Substitutions in a minibinder against a BFN domain-containing protein

The target was a BFN domain-containing protein from Spirochaetota.

Target sequence: MILNFTDVYYDKVEDVPLAVLIDDIKKCYYYPISYSIAEDLISASLGENDFDLPLKDIIRDLVTYSNAQVLSLSLIDGTDGKCSGRFLVRYHDQVKEYTMVPDQLILFSILFEIPIFVEKPSLVGLMSADSYYAQSIFDCNTLN

Starting minibinder: SRRRRRRRRRLRSRIRRIMAFIEFAEELFRDFFPGVPPSKQEDIARRFAGGIPALLEKVDELKEELKALQ

Folding the sequences together gives this model.
């Protein structure tokens, strides 16, 4: 499954921001995120330089100028029932793997303009819009 | 109050996220900076040297705000 970030919604009932991810057939999925990441994702979508991300452009330049290539961004099944983000980068003849928290992975999807890969959606806490808590979706301002 | 507990939780989460991001950025710098061409190294190094302390200063500000909410 290949997903792209499109928006941030807010679930007023559960008091939780949601990243809105869309697949190649336009089906929507929701992923709960922290407020901190939600602010960063909104700022990044508006093209604003935020104090909280002073290093994002530097990281992109660091990878680009070193002639590294981002291979993939993945949500993977983590240990102890927690989801993890996997960031794979080719550097010279090596493939380097970095692990990050999932909501940070979504931010990096925007930074590198690369979709998020998910092999097993049910194991990583990805919620289909059809199977999500209908009350919370209809009660928040997600129906713009 | 509930509002104060929520604010404290959000501040702690933001501090943790910033510290995790610094650690990750330093790991990437260590791994990829040797491959940066000499003509770009001064600019990249200067931006990292300025960016990390700026984030740490923000963390200190958030920690002081957290103390005020005790």
């Amino acid at each position: 499954m290949i997903l792209n970030f499109t928006d941030v919604y807010y679930d007023k009932v559960e008091d939780v921001p949601l990243a809105v991810l869309i697949d190649d057939i336009k089906k929507c999925y929701y992923y709960p995120i922290s407020y901190s990441i939600a602010e960063d994702l909104i700022s990044a979508s508006l093209g604003e330089n935020d104090f909280d991300l002073p290093l994002k452009d530097i990281i992109r330049d660091l990878v680009t100028y070193s002639n590294a290539q981002v291979l993939s961004l993945s949500l993977i099944d983590g240990t102890d029932g927690k989801c993890s983000g996997r960031f794979l980068v080719r550097y010279h003849d090596q493939v380097k793997e970095y692990t990050m928290v999932p909501d940070q992975l979504i931010l990096f999807s925007i930074l590198f303009e690369i979709p998020i890969f998910v092999e097993k959606p049910s194991l990583v806490g990805l919620m289909s819009a059809d199977s999500y808590y209908a009350q919370s979706i209809f009660d928040c301002n997600t129906l713009n | 109050s509930r509002r104060r507990r929520r604010r404290r939780r959000r501040l702690r989460s933001r501090i943790r996220r910033i510290m995790a991001f610094i650690e990750f950025a330093e790991e990437l710098f260590r791994d990829f900076f040797p491959g940066v061409p000499p003509s770009k190294q001064e600019d990249i190094a200067r931006r990292f040297a300025g960016g990390i302390p700026a984030l740490l200063e923000k963390v200190d500000e958030l920690k002081e705000e957290l103390k005020a909410l005790q």

All structures and outcomes here came from computation, and no affinity was measured.

The first trial, A25L, left predicted affinity about the same. On the binder's first helix, alanine already touched target I59, and leucine reached target L55 too. Binder L28 and F29 lost hydrophobic contacts, however, which may have offset the gain. The starting design remained the template, the best design so far and the base for further substitutions.

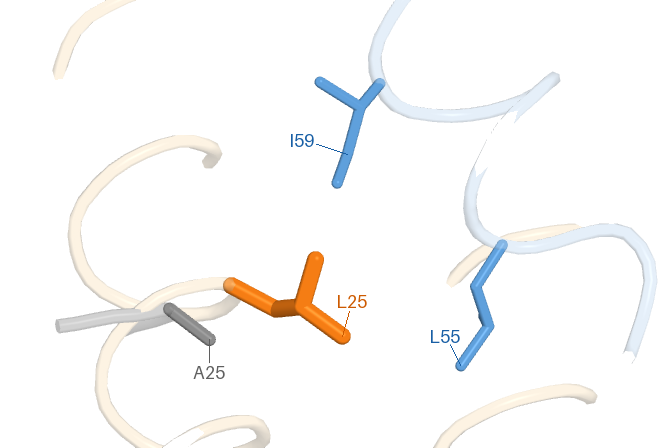
A25L beside target L55 and I59, with the old side chain gray, the new one orange and target residues blue. These views use one predicted model apiece and draw its polar contacts as dashes; the discussion ignores those that don't recur across predictions.

R10F/L28G/F32W/P34R was predicted to bind far worse, and no reliable pose emerged. In the template, R10 had formed a salt bridge with target D15, L28 had rested against target F87 and Y98, and F32 had sat among target L62, A68, V89 and Y91. Removing the side chain at 28 and enlarging the one at 32 could both have disrupted packing.

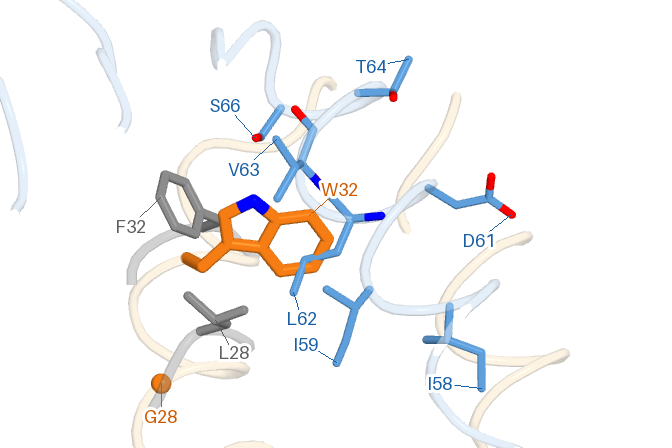
F32W and L28G laid onto the template's pose, near target I59, L62, V63 and S66.

F32L scored above the template and replaced it. Near the end of the first helix, leucine kept phenylalanine's contacts with target L62, A68 and Y91, gave up V89, K96 and Y98, and gained V63. Binder L28 also reached target L62. A smaller, flexible hydrophobe apparently suited this pocket better than a rigid ring.

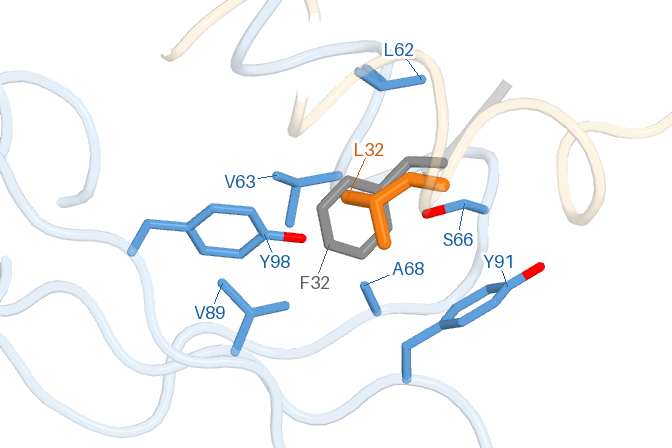
F32L among target L62, V63, A68, V89 and Y91.

F29A/F48H/K58N was expected to reduce affinity. Alanine at 29 only grazed target L62, which phenylalanine had covered. On the second helix, histidine at 48 kept target I58 but lost target L55. Binder position 58 made no lasting contact either way, so reduced hydrophobic coverage was the likelier cause.

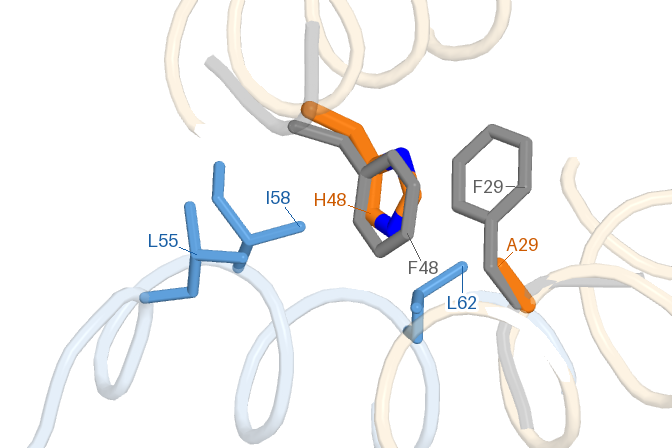
F48H and F29A with target L55, I58 and L62.

With R17V/L32I/L55M, predicted affinity held level. Isoleucine at 32 traded target A68 for S66 but kept L62, V63 and Y91, suggesting that the pocket accepted either isomer. Valine at 17 gave up a salt bridge to target D103 and touched target F51, while methionine at binder position 55 lost target P54.

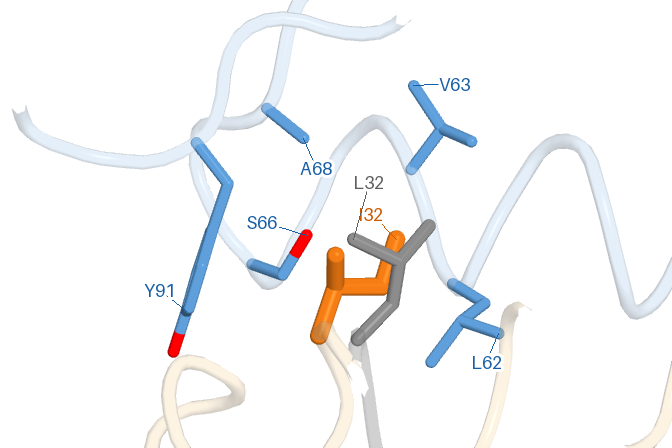
L32I with target L62, V63, S66, A68 and Y91.

G51E scored about even with the template and was not kept. Glycine on the second helix had hardly reached target L55, whereas glutamate lay against target L55 and I58. The added contact brought no clear benefit, perhaps because the charge had no partner.

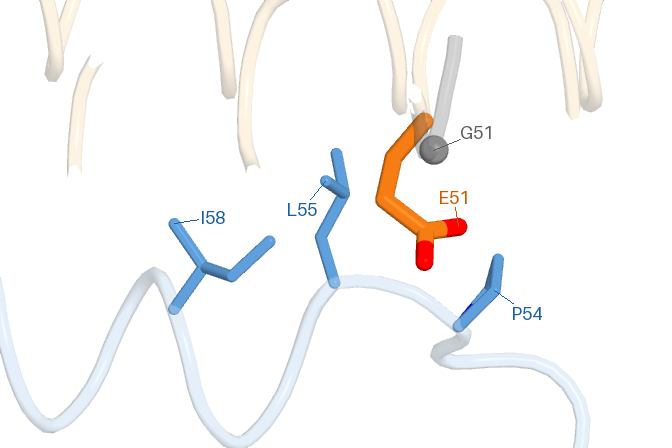
G51E beside target P54, L55 and I58.

R17A/F29I/P37D/K58F made little difference to predicted affinity. Alanine at 17 lost the salt bridge to target D103, again suggesting that it was dispensable. Isoleucine at 29 still covered target L62, and aspartate in the binder's loop formed a backbone-to-backbone hydrogen bond with target Y65. Phenylalanine at 58 found no stable partner.

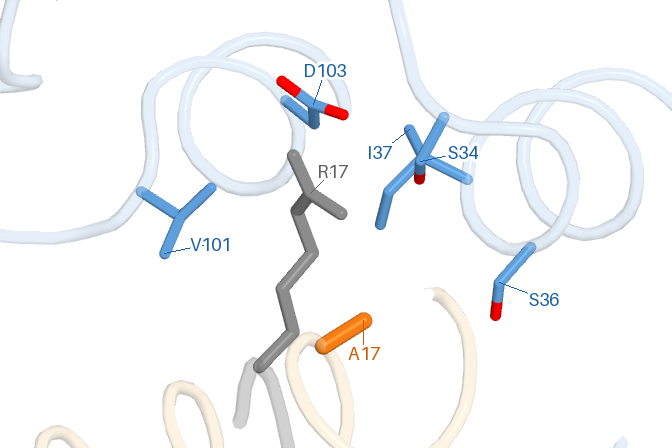
R17A near target S34, S36, I37, V101 and D103.

L28Q/G35T/I52M was predicted to destabilize the complex severely. Leucine at 28 had spanned target I59, L62 and Y98, but glutamine retained only Y98. Threonine at 35 touched target S66 and lost glycine's backbone hydrogen bond to target Y91. Either loss could have outweighed methionine's closer contact with target L55.

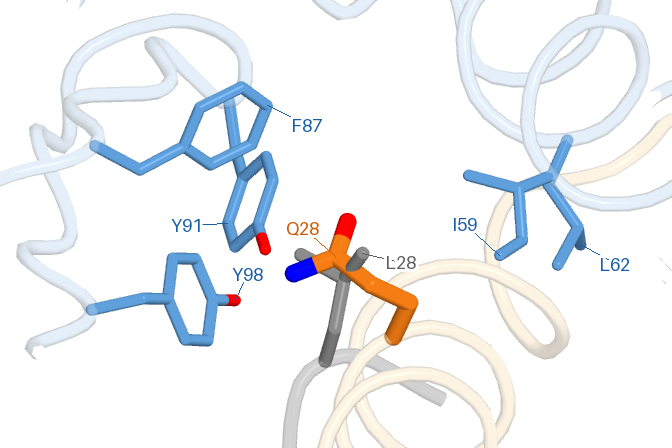
L28Q among target I59, L62, F87, Y91 and Y98.

Predicted affinity was much lower for E27R/L32E/G51T. Glutamate at 32 formed a salt bridge with target K96 and a hydrogen bond to Y98, but abandoned L62, V63 and A68. Those polar bonds probably could not repay the loss of hydrophobic burial. Arginine at 27 also left target Y98, while threonine at 51 met target P54, L55 and I58.

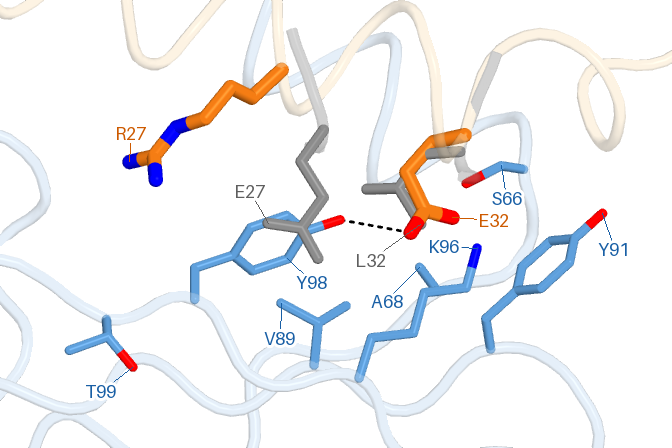
L32E and E27R with target A68, Y91, K96, Y98 and T99.

R17L/L28S/I52L scored far below the template and could not be placed on the target with confidence. Position 17 had tolerated other nonpolar residues, and I52 had made little contact. That left serine at 28, small and polar where leucine had met target I59, L62 and Y98, as the main suspect.

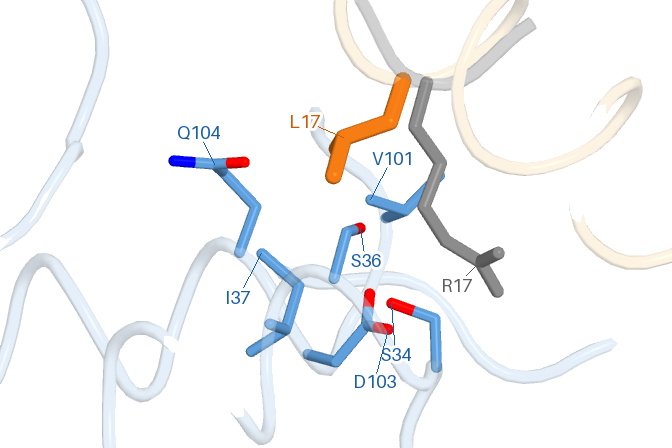
R17L laid onto the template's pose, near target S34, S36, V101 and D103.

F21L/E27K/L28I/I44V was predicted to bind about as well as the template. Isoleucine at 28 held on to target L62 and Y98, consistent with a need for hydrophobic bulk there. Leucine at 21 kept target L55 and F108, and lysine at 27 still lay along target Y98. Valine at 44 retained Y65 on the target but lost D61 and L62.

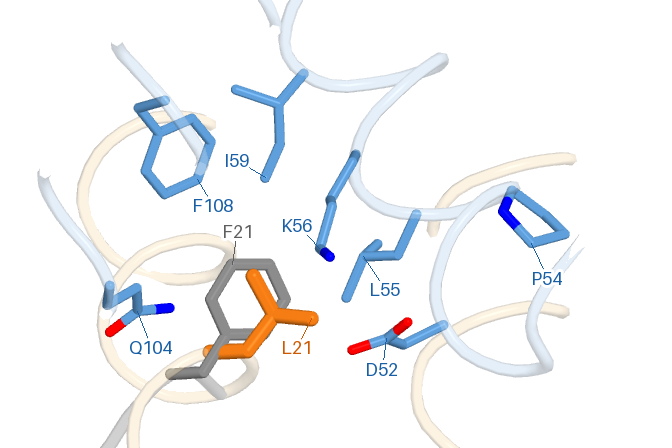
F21L with target D52, L55, K56, Q104 and F108.

R10I/L32H/F48L was expected to reduce affinity sharply. Histidine at 32 hydrogen-bonded to target S66 and Y98 but lost L62, V63 and A68, much as glutamate had. Isoleucine at 10 gave up the salt bridge to target D15, and leucine at 48 lost target L55, so the cost may have been shared.

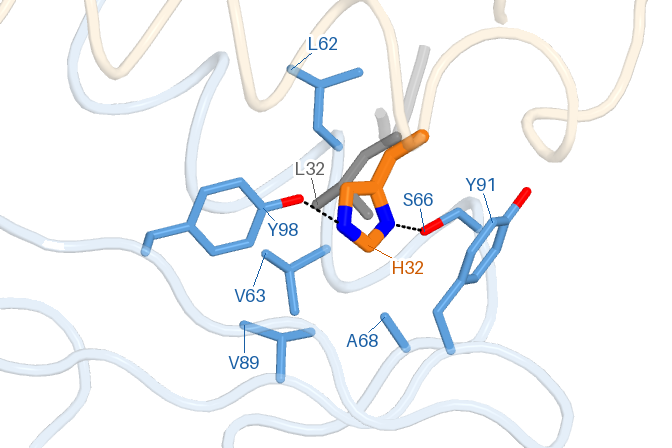
L32H among target L62, V63, S66, Y91 and Y98.

Predicted affinity was higher for F21I/K40L/G51E, which became the template. Isoleucine at 21 kept target F108 and exchanged L55 and Q104 for P54 and I59, and binder F24 and A25 also settled against target I59. Leucine replaced lysine beside target Y65, offering the ring an uncharged neighbor. G51E again met target L55 and I58, but had been neutral alone, so the gain probably involved one or both of the other substitutions.

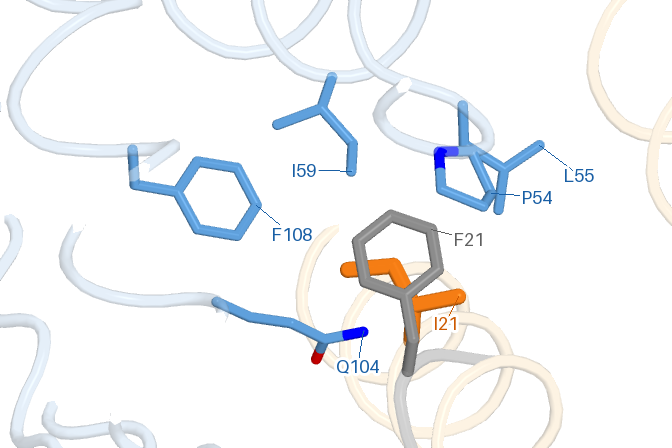
F21I with target P54, L55, I59, Q104 and F108.

R10K/L28N/L32Y was predicted to bind much worse, with no trustworthy pose. R10 had been only lightly engaged in this template. More likely, asparagine was a poor replacement against target L62 and Y98, or tyrosine was too large and polar for the pocket lined by target V63 and A68.

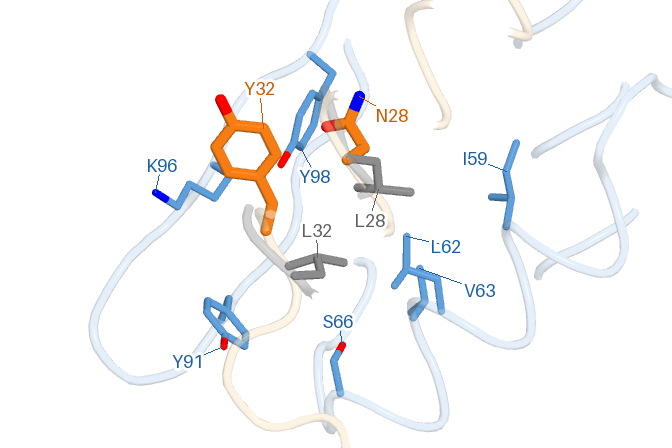
L32Y and L28N laid onto the template's pose, near target L62, V63, Y91 and Y98.

F24Y/E27Q/D31V scored well below the template, a large drop. Phenylalanine at 24 had nestled among target I59, F87, Y98, M100 and F108, whereas tyrosine touched only M100 and Q104, perhaps because its hydroxyl resisted burial. Glutamine at 27 drew away from target Y98, and valine at 31 could not make aspartate's hydrogen bond to it.

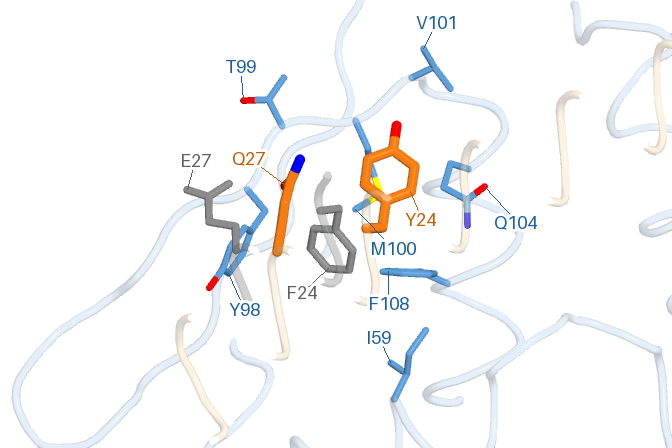
F24Y and E27Q with target I59, Y98, M100, Q104 and F108.

S13E/R14K/R17E/I44L was predicted to stabilize the complex and was adopted as the template. Glutamate at 13 hydrogen-bonded to the backbone of target Y35, and lysine at 14, where arginine had lacked a lasting contact, bonded to target S36. Glutamate at 17 kept a hydrogen bond to S36 and added one to target S34, despite lying near the like charge of target D103. Leucine at 44 moved from target Y65 to I58 and L62. The polar network and the new packing were both plausible contributors.

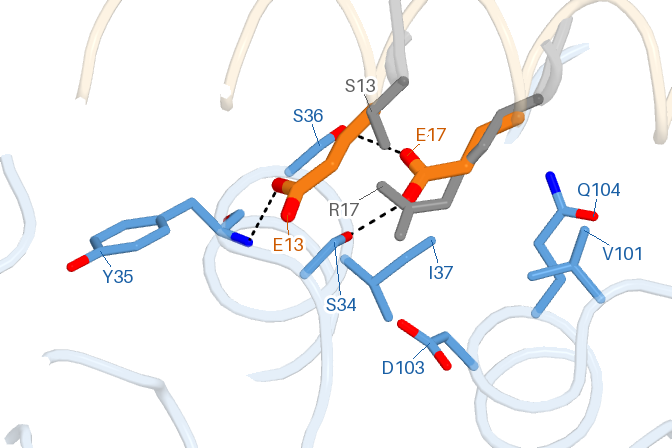
R17E and S13E with target S34, Y35, S36, D103 and Q104.

F24I left predicted affinity essentially unchanged and was not kept. Isoleucine retained target Y98 and M100 but lost I59, F87 and F108. Binder L28 shifted onto target I59 and F87, possibly compensating, so an aromatic ring did not appear essential at 24.

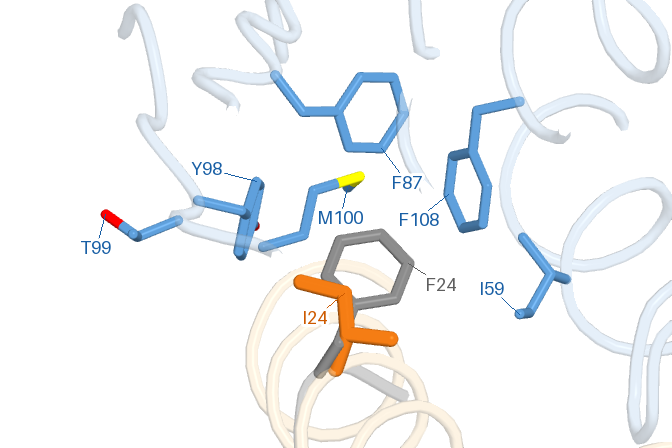
F24I among target I59, F87, Y98, M100 and F108.

R9S/E13S/E27Q/L40P lowered predicted affinity. Serine at 9 lost arginine's salt bridge and hydrogen bond to target D15. Serine at 13 bonded to target S34 instead of the Y35 backbone, and binder E17 lost its bonds to target S34 and Q104. Positions 27 and 40 kept their contacts, though proline may have strained the second helix.

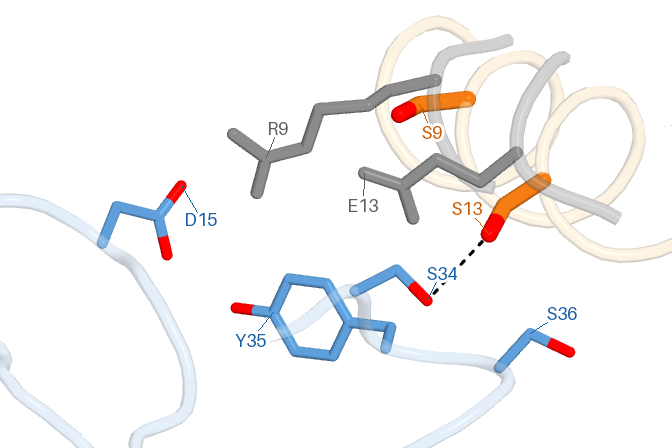
E13S and R9S with target D15, S34, Y35 and S36.

E17L/I21Y/L32V/E51H was predicted to bind worse. Leucine at 17 could not hydrogen-bond to target S34 and S36, and the shorter valine at 32 lost target V63, A68 and V89. Tyrosine at 21 left target P54 and I59 but bonded to the K56 backbone, while histidine at 51 added target P54. The gains apparently fell short of the losses.

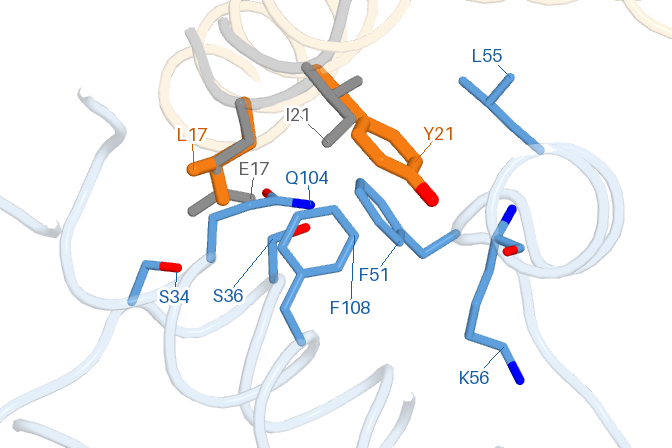
I21Y and E17L with target S34, S36, L55, K56 and F108.

The best design carried S13E/R14K/R17E/F21I/F32L/K40L/I44L/G51E. It scored far above the starting design, with a confidently modelled interface.

Final minibinder: SRRRRRRRRRLREKIREIMAIIEFAEELFRDLFPGVPPSLQEDLARRFAGEIPALLEKVDELKEELKALQ

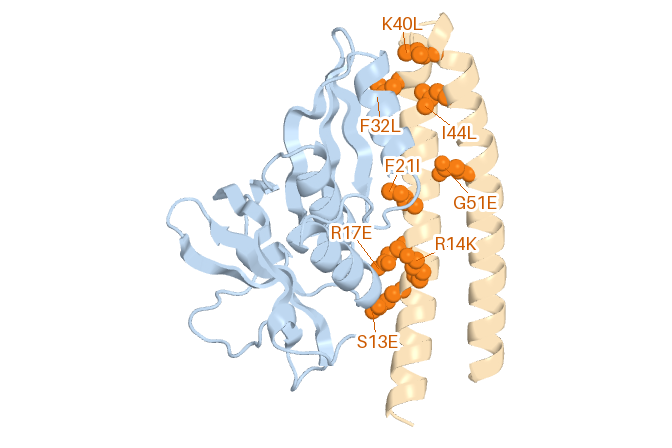
The final complex, with the target pale blue, the binder pale orange and side chains that differ from the start as orange spheres.

The predictions favored a hydrophobic stripe along the binder's first helix, at 21, 24, 28 and 32. Position 32 suited leucine or isoleucine in the pocket formed by target L62, V63 and Y91, and leucine over phenylalanine was the only gain traced to a single substitution. Position 28 suited the same pair against target L62 and Y98. Position 24 accepted phenylalanine or isoleucine beside target M100, and 21 did well with isoleucine against target I59 and F108.

Around that stripe, the favored design placed hydrophobic residues at 29, 40 and 44 against target L62, Y65 and I58, and kept F48. Its polar contacts included R6 and R9 with target D15, E13, K14 and E17 with target S34 to S36, D31 with target Y98, the G35 backbone with target Y91, and R47 with target D61.

The predictions disfavored glycine or polar residues at 28, charged, polar or oversized residues at 32, and tyrosine at 21 or 24, although each was tried only alongside other substitutions. Variants that traded hydrophobic packing in the stripe for new hydrogen bonds or salt bridges consistently scored lower.